The target is an IrrE N-terminal-like domain-containing protein from Bacilli.

Target sequence: MLPNNVKVGGVNYTVEEVPHLIADQELWGQILMRDAKIQIDSSLGVDRKRQTLIHELTHAIFLEAGYKDQDEDMINRVSIVLHQVLQDNPSLFHSAVHIAEKFTMKKLKKRERMKL

Starting minibinder: SRLARRLRRRLRYLERRIRRLQRRINRLMREQYDLYQKNKKPKKSQKPRRFGAPDFTPAQDAEYDRIGRERFAAFQEKIAAEEEYDEIAALLA

The two are predicted to dock like this:
């Protein structure tokens, strides 16, 4: 499930799944920076939707960093690595309370296995 | 103790599994990237700030999604292994 909004710097982008983006424009996704909107084709599989969102967020990140002219091949390469970084580091921005609760439940589960 | 030795053996197994899963994830990422690049539209027809849909055949479209599903499954397995590793390492600290 994709988020409805993502914040990049001071800009809150709405994330919208739209029908027929591929059929009408031959796009998996696009970022409309003037409107602070990211559009993703609704027919895509979940993993491809995530990949597409990360691609568009990479555009927004580079714009916020001051790069107006963005090479699409560079964005594609960076977004693929960024997608992997986010997947490999799910606890990077998790709250300490959530992490502690998760650890406590695993500790209890492990103690029960040791009893066997 | 016997329990501590068993837990250390489990840690070594988890390390090897995590490394294997990472190599699989990396390979699948490269395969998806290569499939996209091979079928992307020519550079002069690409529009800025738009993620172009490549010229996939139905078979290539299915293959792209299959690779993505396998990559995500491997990622989930790796996360579970890393969490178990951390849990056991904390018990032995």
């Amino acid at each position: 499930m994709l988020p409805n909004n993502v914040k990049v710097g001071g800009v809150n982008y709405t994330v919208e799944e739209v029908p027929h983006l591929i059929a009408d424009q031959e796009l998996w996704g696009q970022i409309l920076m003037r409107d602070a909107k990211i559009q993703i084709d609704s027919s895509l599989g979940v993993d491809r939707k995530r990949q597409t969102l990360i691609h568009e967020l990479t555009h927004a990140i580079f714009l916020e960093a001051g790069y107006k002219d963005q090479d699409e091949d560079m964005i594609n390469r960076v977004s693929i690595v960024l997608h992997q970084v986010l997947q490999d580091n799910p606890s990077l921005f998790h709250s300490a309370v959530h992490i502690a609760e998760k650890f406590t439940m695993k500790k209890l589960k492990k103690r029960e296995r040791m009893k066997l | 103790s016997r329990l501590a030795r068993r837990l250390r053996r489990r840690l070594r197994y988890l390390e090897r599994r995590i490394r294997r899963l990472q190599r699989r994830i990396n390979r699948l990422m490269r395969e998806q990237y290569d499939l996209y690049q091979k079928n992307k539209k020519p550079k002069k027809s690409q529009k800025p700030r738009r993620f172009g849909a490549p010229d996939f055949t139905p078979a290539q479209d299915a293959e792209y999604d299959r690779i993505g599903r396998e990559r995500f499954a491997a990622f989930q397995e790796k996360i579970a292994a890393e969490e178990e590793y951390d849990e056991i390492a904390a018990l032995l600290a």

None of these binders has been made or assayed, so every structure and outcome is a computed prediction.

## K41M

What happens when K41M removes a positive charge from a binder loop? The starting design has no reliable placement on the target, so K41 has no known partner. Predicted affinity falls. The variant cannot be placed reliably either, which leaves the drop unexplained.

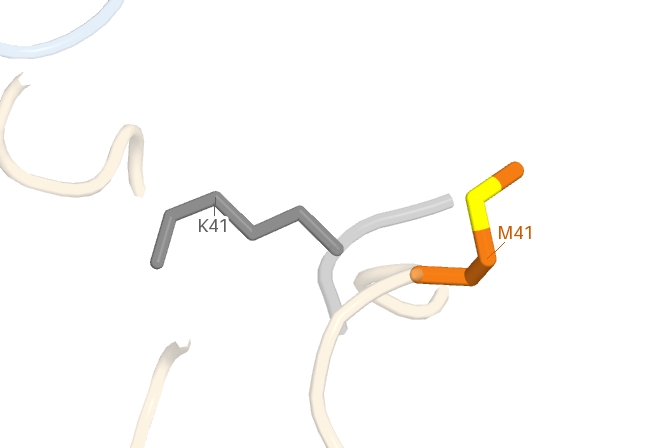
K41M, with the old binder laid onto the new pose, the old side chain gray and the new one orange; target residues, blue elsewhere, are too distant to draw. Here and below, any dashes link polar atoms that lie close in one sampled model; the discussion ignores those that don't recur across predictions.

## M29Q/D61F

How does the start respond to M29Q/D61F, which makes binder helix 1 more polar and helix 2 more hydrophobic? Neither original residue has assignable contacts. The design is predicted to bind worse. Its position stays uncertain, and neither substitution can be singled out.

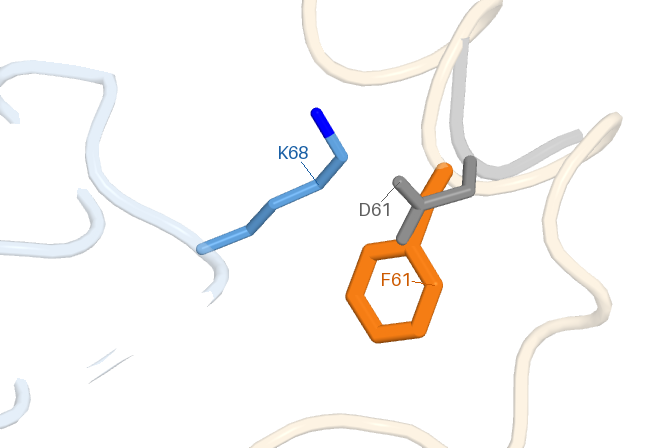
D61F near target K68, with the old binder laid onto the new pose.

## D61P/E87N

What if D61P/E87N removes two acids, both without known partners, from binder helix 2? The pair is predicted to be harmful. Proline can disrupt a helix, but without a trustworthy complex that is only a guess.

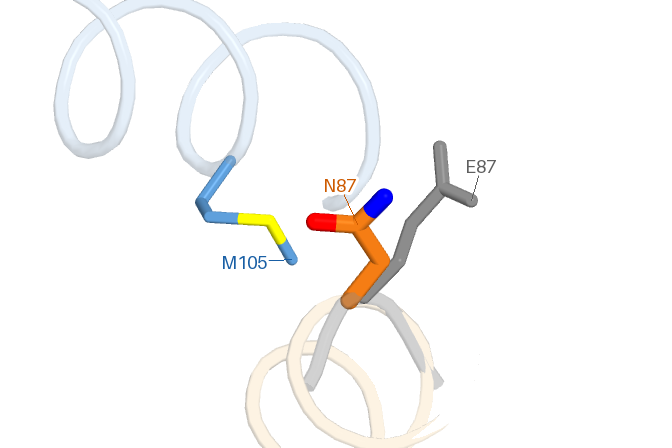
E87N near target M105, with the old binder overlaid on the new pose.

## D65L

Where does D65L lead, trading another helix 2 acid of unknown contacts for a similarly sized hydrophobic residue? Predicted affinity decreases. The binder's placement remains too doubtful to suggest why.

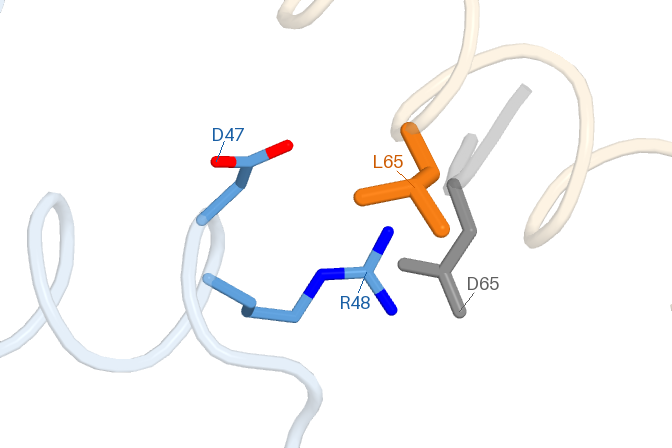
D65L with target D47 and R48.

## N26L/A53G

What comes of N26L/A53G, which puts leucine in binder helix 1 and flexible glycine in a loop? Neither old residue has an established partner. This design is inferior by the score, and it offers no dependable contacts to interpret.

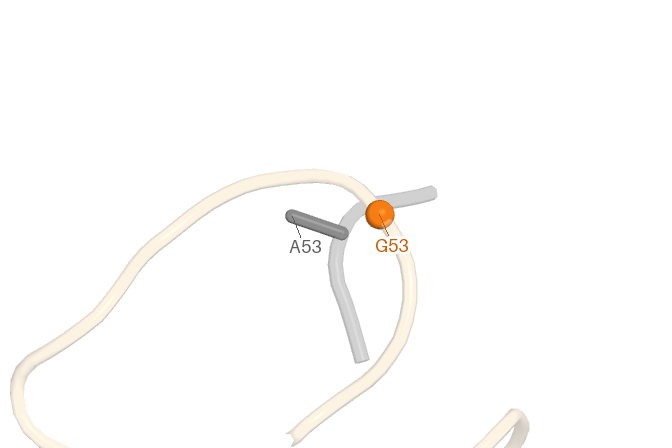
A53G, with the old binder laid onto the new pose and no target residue near enough to draw.

## F51R

How does F51R fare, exchanging an aromatic ring of uncertain contacts for a positive charge in the binder's strand? It is predicted to bind worse, again with no settled position to explain the result. The start remains the running best.

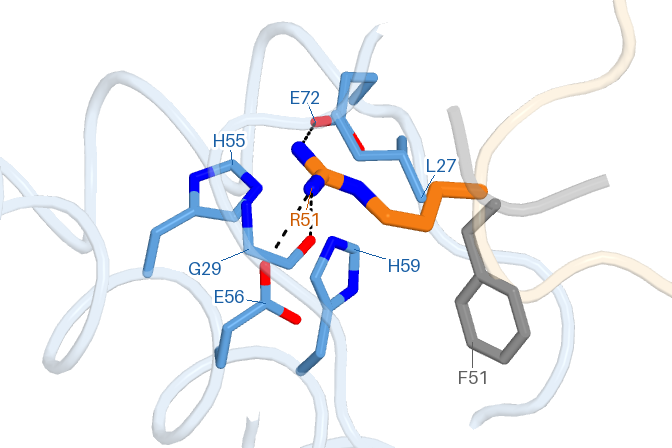
F51R among target L27, G29, H55, E56, H59 and E72, with the old binder overlaid on the new pose.

## R50G

And what of R50G, which removes the neighboring side chain in that strand, likewise without known partners? Predicted affinity rises sharply, and this design becomes the running best.

The binder now takes a definite position, with G50 lying lightly against target L27, G29, Q30, H55, E56, H59 and E72. Arginine might seem suited to the two glutamates, but space probably matters more here. Glycine may let the binder's strand come close enough for F51 to form backbone hydrogen bonds with the target strand at W28 and G29.

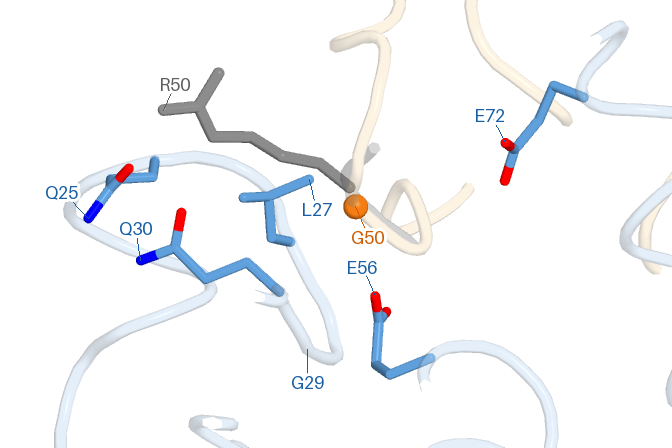
R50G with target Q25, L27, G29, Q30, E56 and E72.

## Y33G

In binder helix 1, Y33 hydrogen-bonds to target D73 and R77 and rests against N76, R77 and I80. What does Y33G do? It is predicted to be harmful.

Glycine only grazes target I80. Binder Q37 also loses its hydrogen bond to target D73, although binder K40 gains a salt bridge there. Tyrosine's combination of a broad ring and a polar tip seems hard to replace, and glycine may also loosen the helix.

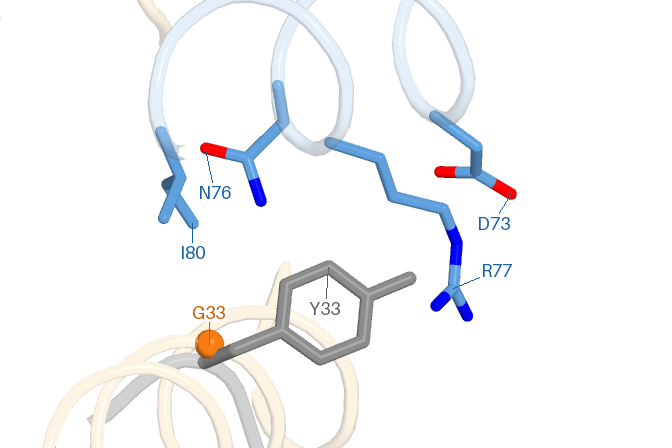
Y33G with target D73, N76, R77 and I80.

## M29T/D61W

Binder M29 lies against target I80 and Q84, while binder D61 holds target R48 through a salt bridge and a backbone hydrogen bond. What follows from M29T/D61W? Predicted affinity falls steeply, and the binder no longer has a reliable position. Shortening the methionine, losing the charge pair or adding a bulky ring could each be responsible.

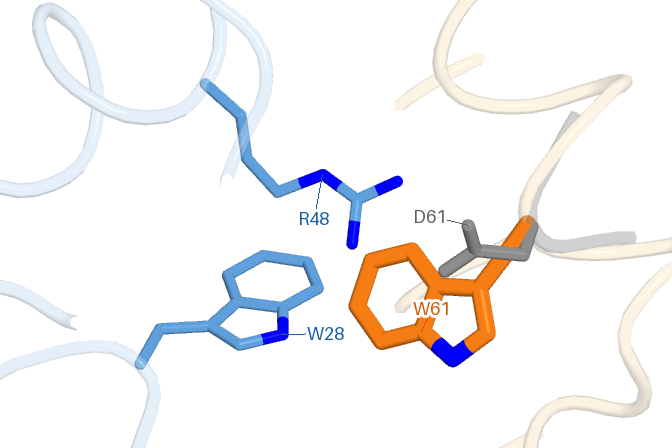
D61W with target W28 and R48, the variant laid onto the earlier design's pose.

## Q37E/F75T

Binder Q37 in helix 1 hydrogen-bonds to target D73, and binder F75 in helix 2 leans on target Q87. How does Q37E/F75T compare? It is predicted to bind better and becomes the running best.

T75 hydrogen-bonds to target Q84 and touches Q87 and D88, a polar patch that plausibly suits a small hydroxyl side chain. E37 bonds to target N76 but sits near the like charge of D73. Elsewhere, binder R71 gains a hydrogen bond to target H83, while binder M29 and Y33 lose their packing against target I80. This comparison alone cannot divide the credit.

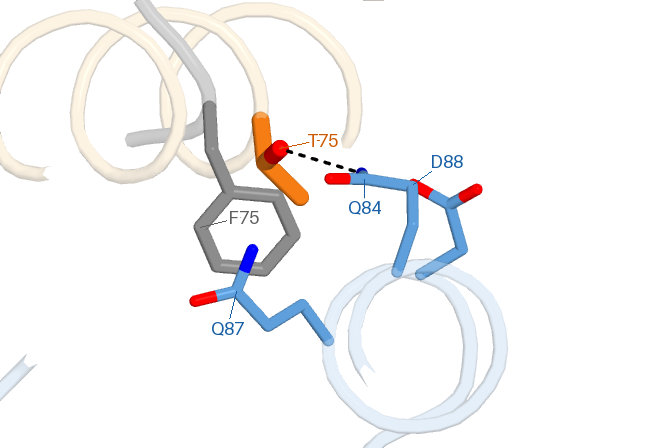
F75T with target Q84, Q87 and D88.

## E37Q

What if E37Q restores the binder's glutamine, replacing the acid that bonds to target N76 beside D73? Predicted affinity is essentially unchanged, so the running best keeps E37. Q37 hydrogen-bonds to both target residues without evident benefit. Since either residue serves here, F75T probably supplies the preceding gain.

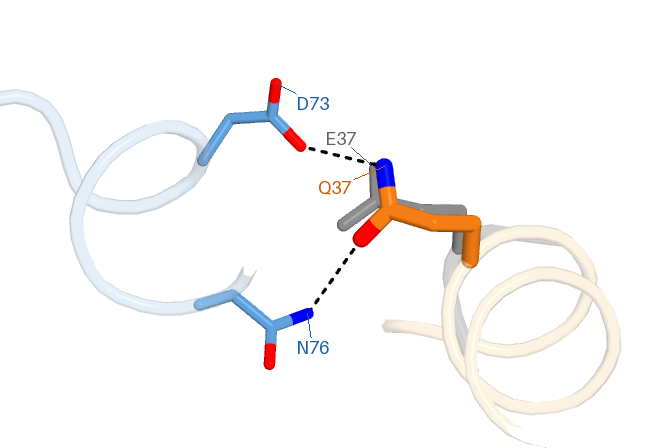
E37Q with target D73 and N76.

## R71H

From binder helix 2, R71 hydrogen-bonds to target H83 and Q84. What is the effect of R71H? Predicted affinity decreases.

Histidine merely brushes target Q84 and Q87, and Q84 also loses its packing with binder I25 and its hydrogen bond with binder T75. Gains elsewhere, including a salt bridge from binder E87 to target K110, do not compensate. Arginine's reach appears to matter.

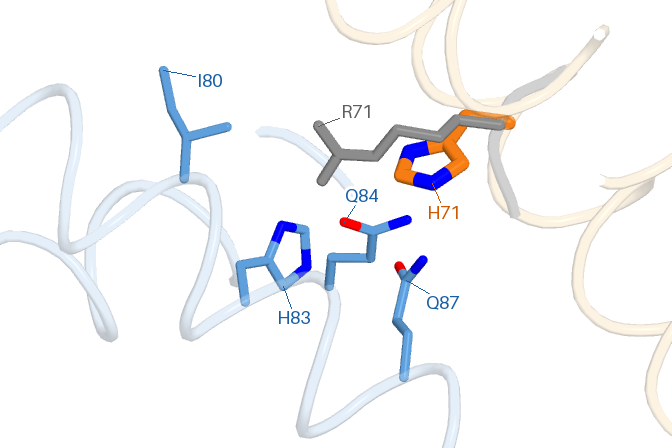
R71H with target I80, H83, Q84 and Q87.

## F51T/D65E

Besides pairing with the target strand, binder F51 presses against target W28, Q51, T52 and H55. Binder D65 forms a salt bridge with target R48. What does F51T/D65E change? The pair is predicted to be harmless, but brings no gain and is not kept.

T51 retains the backbone bonds and trades packing on target Q51 and T52 for another hydrogen bond to E56. E65 preserves the salt bridge, so the essential interactions seem to survive.

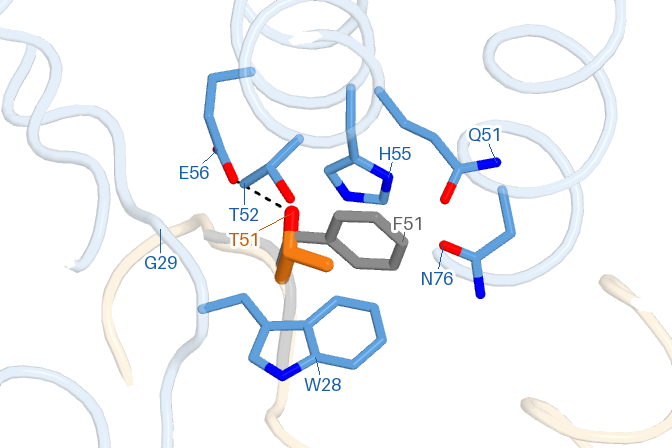
F51T with target W28, G29, Q51, T52, H55, E56 and N76.

## Y64W/F72E

In binder helix 2, Y64 sits against target W28, R48 and Q51 and hydrogen-bonds to Q51, whereas F72 only skims target D47, R50 and Q87. How does Y64W/F72E rank? It is about level by the score, and the running best stands.

W64 still covers target W28 and R48, and binder Q32 now supplies a hydrogen bond to target Q51. E72 approaches the like charge of target D47, perhaps too loosely to matter, though opposing effects could also cancel.

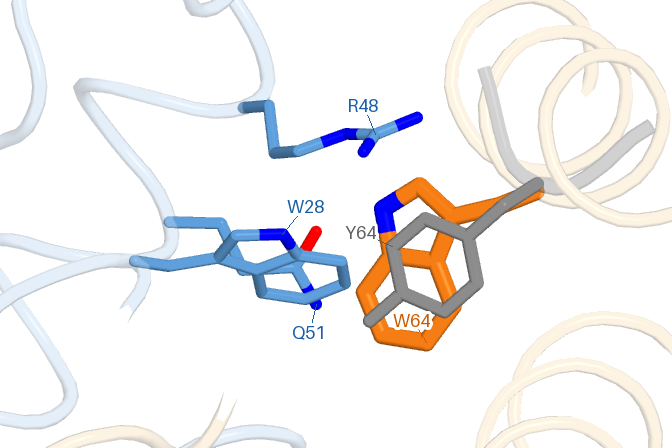
Y64W with target W28, R48 and Q51.

## P54L/I79K

Binder loop residue P54 rests on target W28, and binder I79 in helix 2 meets target D88 and P90. What results from P54L/I79K? The design is predicted to bind worse.

K79 keeps those contacts and adds a hydrogen bond to the backbone of target Q87. However, L54 scarcely reaches target W28, and binder K41 stops packing against target E26. Losing proline's rigidity may unsettle the loop, but neither substitution is tried alone.

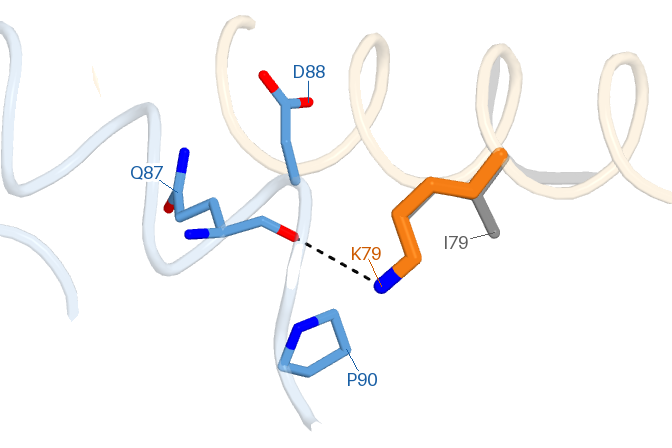
I79K with target Q87, D88 and P90.

## F51Y

What happens if F51Y adds a hydroxyl to the binder ring that touches target W28, Q51, T52 and H55? Predicted affinity hardly moves, and F51 stays. Tyrosine gives up the contact with target Q51 but keeps the backbone bonds. As with threonine, strand pairing seems to count for more than the exact side chain.

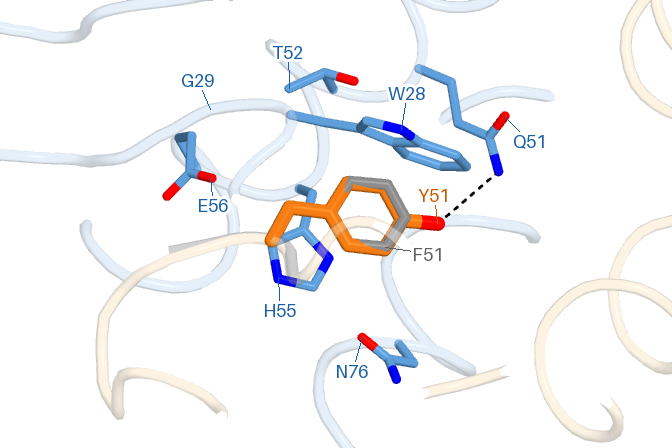
F51Y with target W28, G29, Q51, T52, H55, E56 and N76.

## K47G/F72L

Binder loop residue K47 hydrogen-bonds to the backbone of target Q25, and binder F72 makes only glancing contact with target D47, R50 and Q87. Where does K47G/F72L land? It is predicted to bind about equally well and is not carried forward.

G47 has no lasting contact, L72 settles against target Q87, and binder M29 picks up target V81. Either both positions are permissive or the losses and gains balance.

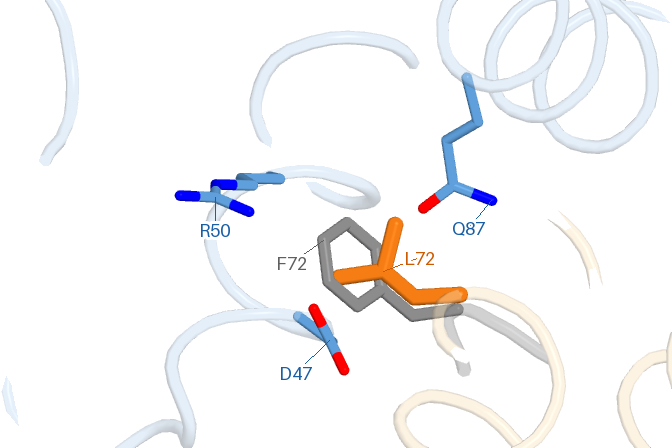
F72L with target D47, R50 and Q87.

## A53S

In a binder loop, A53 nestles among target I22, E26, L27 and W28, with a backbone bond to E26. What does A53S bring? It is predicted to be harmless, with no advantage, so alanine remains. Serine adds a hydrogen bond to the backbone of target E26 and loses the packing on W28, plausibly an even trade.

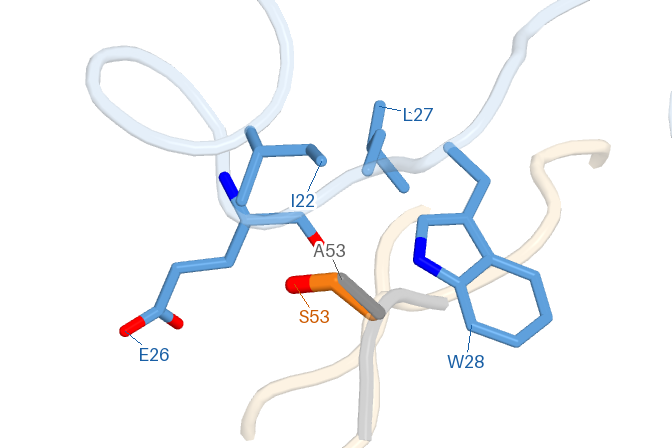
A53S with target I22, E26, L27 and W28.

## R49F/T75S

Binder loop residue R49 pairs its backbone with target I31, lies against M33 and H59, and bonds to the backbone of K68. Binder T75 engages target Q84, Q87 and D88. How does R49F/T75S perform? Predicted affinity increases, making this the running best.

F49 keeps the backbone pairing and contacts target I31, M33, H59 and Q70, a partly hydrophobic surface that should suit an aromatic ring. S75 hydrogen-bonds to target D88 and the backbone of Q87, while binder R71 gains a bond to the backbone of target I80. Either substitution, or both, may account for the improvement.

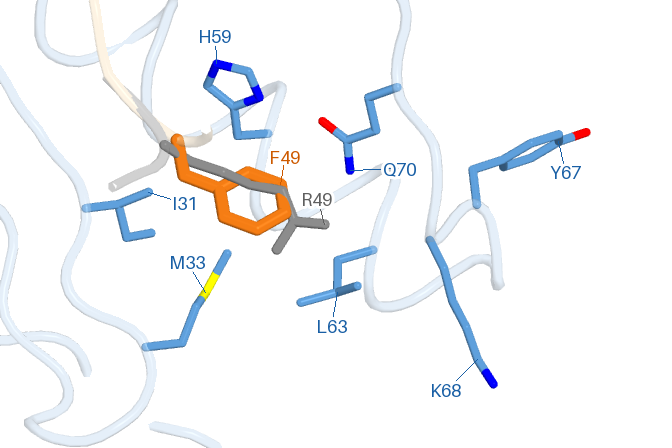
R49F with target I31, M33, H59, L63, Y67, K68 and Q70.

## What the target wants

The best design overall carries Q37E/R49F/R50G/F75S and is predicted to bind far better than the start, with a confidently modelled interface.

Final sequence: SRLARRLRRRLRYLERRIRRLQRRINRLMREQYDLYEKNKKPKKSQKPFGFGAPDFTPAQDAEYDRIGRERFAASQEKIAAEEEYDEIAALLA

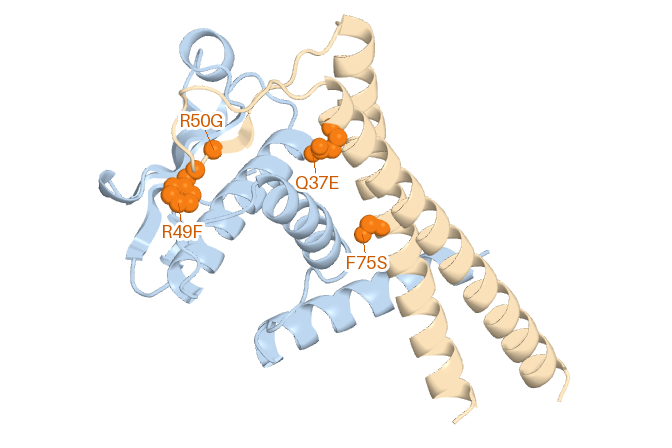
The whole final complex, with the target pale blue, the binder pale orange and side chains that differ from the start as orange spheres.

Above all, the predictions favor a binder segment at positions 49 to 53 that pairs its backbone with target E26, W28, G29 and I31. Glycine in place of arginine at binder position 50 gives the one large gain, probably by making room. Once that pairing forms, position 51 accepts phenylalanine, tyrosine or threonine, and position 53 accepts alanine or serine. Phenylalanine fits at 49, although its benefit is not separated from that of S75.

Along the target's helices, the predictions favor binder tyrosine at 33 facing target D73 and R77, a long hydrogen-bond donor at 71 for target H83 and Q84, and a small hydroxyl residue at 75 beside target Q87 and D88. In the model, binder acids at 61 and 65 pair with target R48, while binder Y36, F51, P54, F56 and Y64 gather around target W28. Binder positions 37, 47 and 72 appear more forgiving.

The predictions argue against bulk at binder position 50, stripping the side chain from 33 and shortening 71. On the less direct evidence of paired substitutions, they also discourage disturbing binder M29 and D61, or P54 and I79.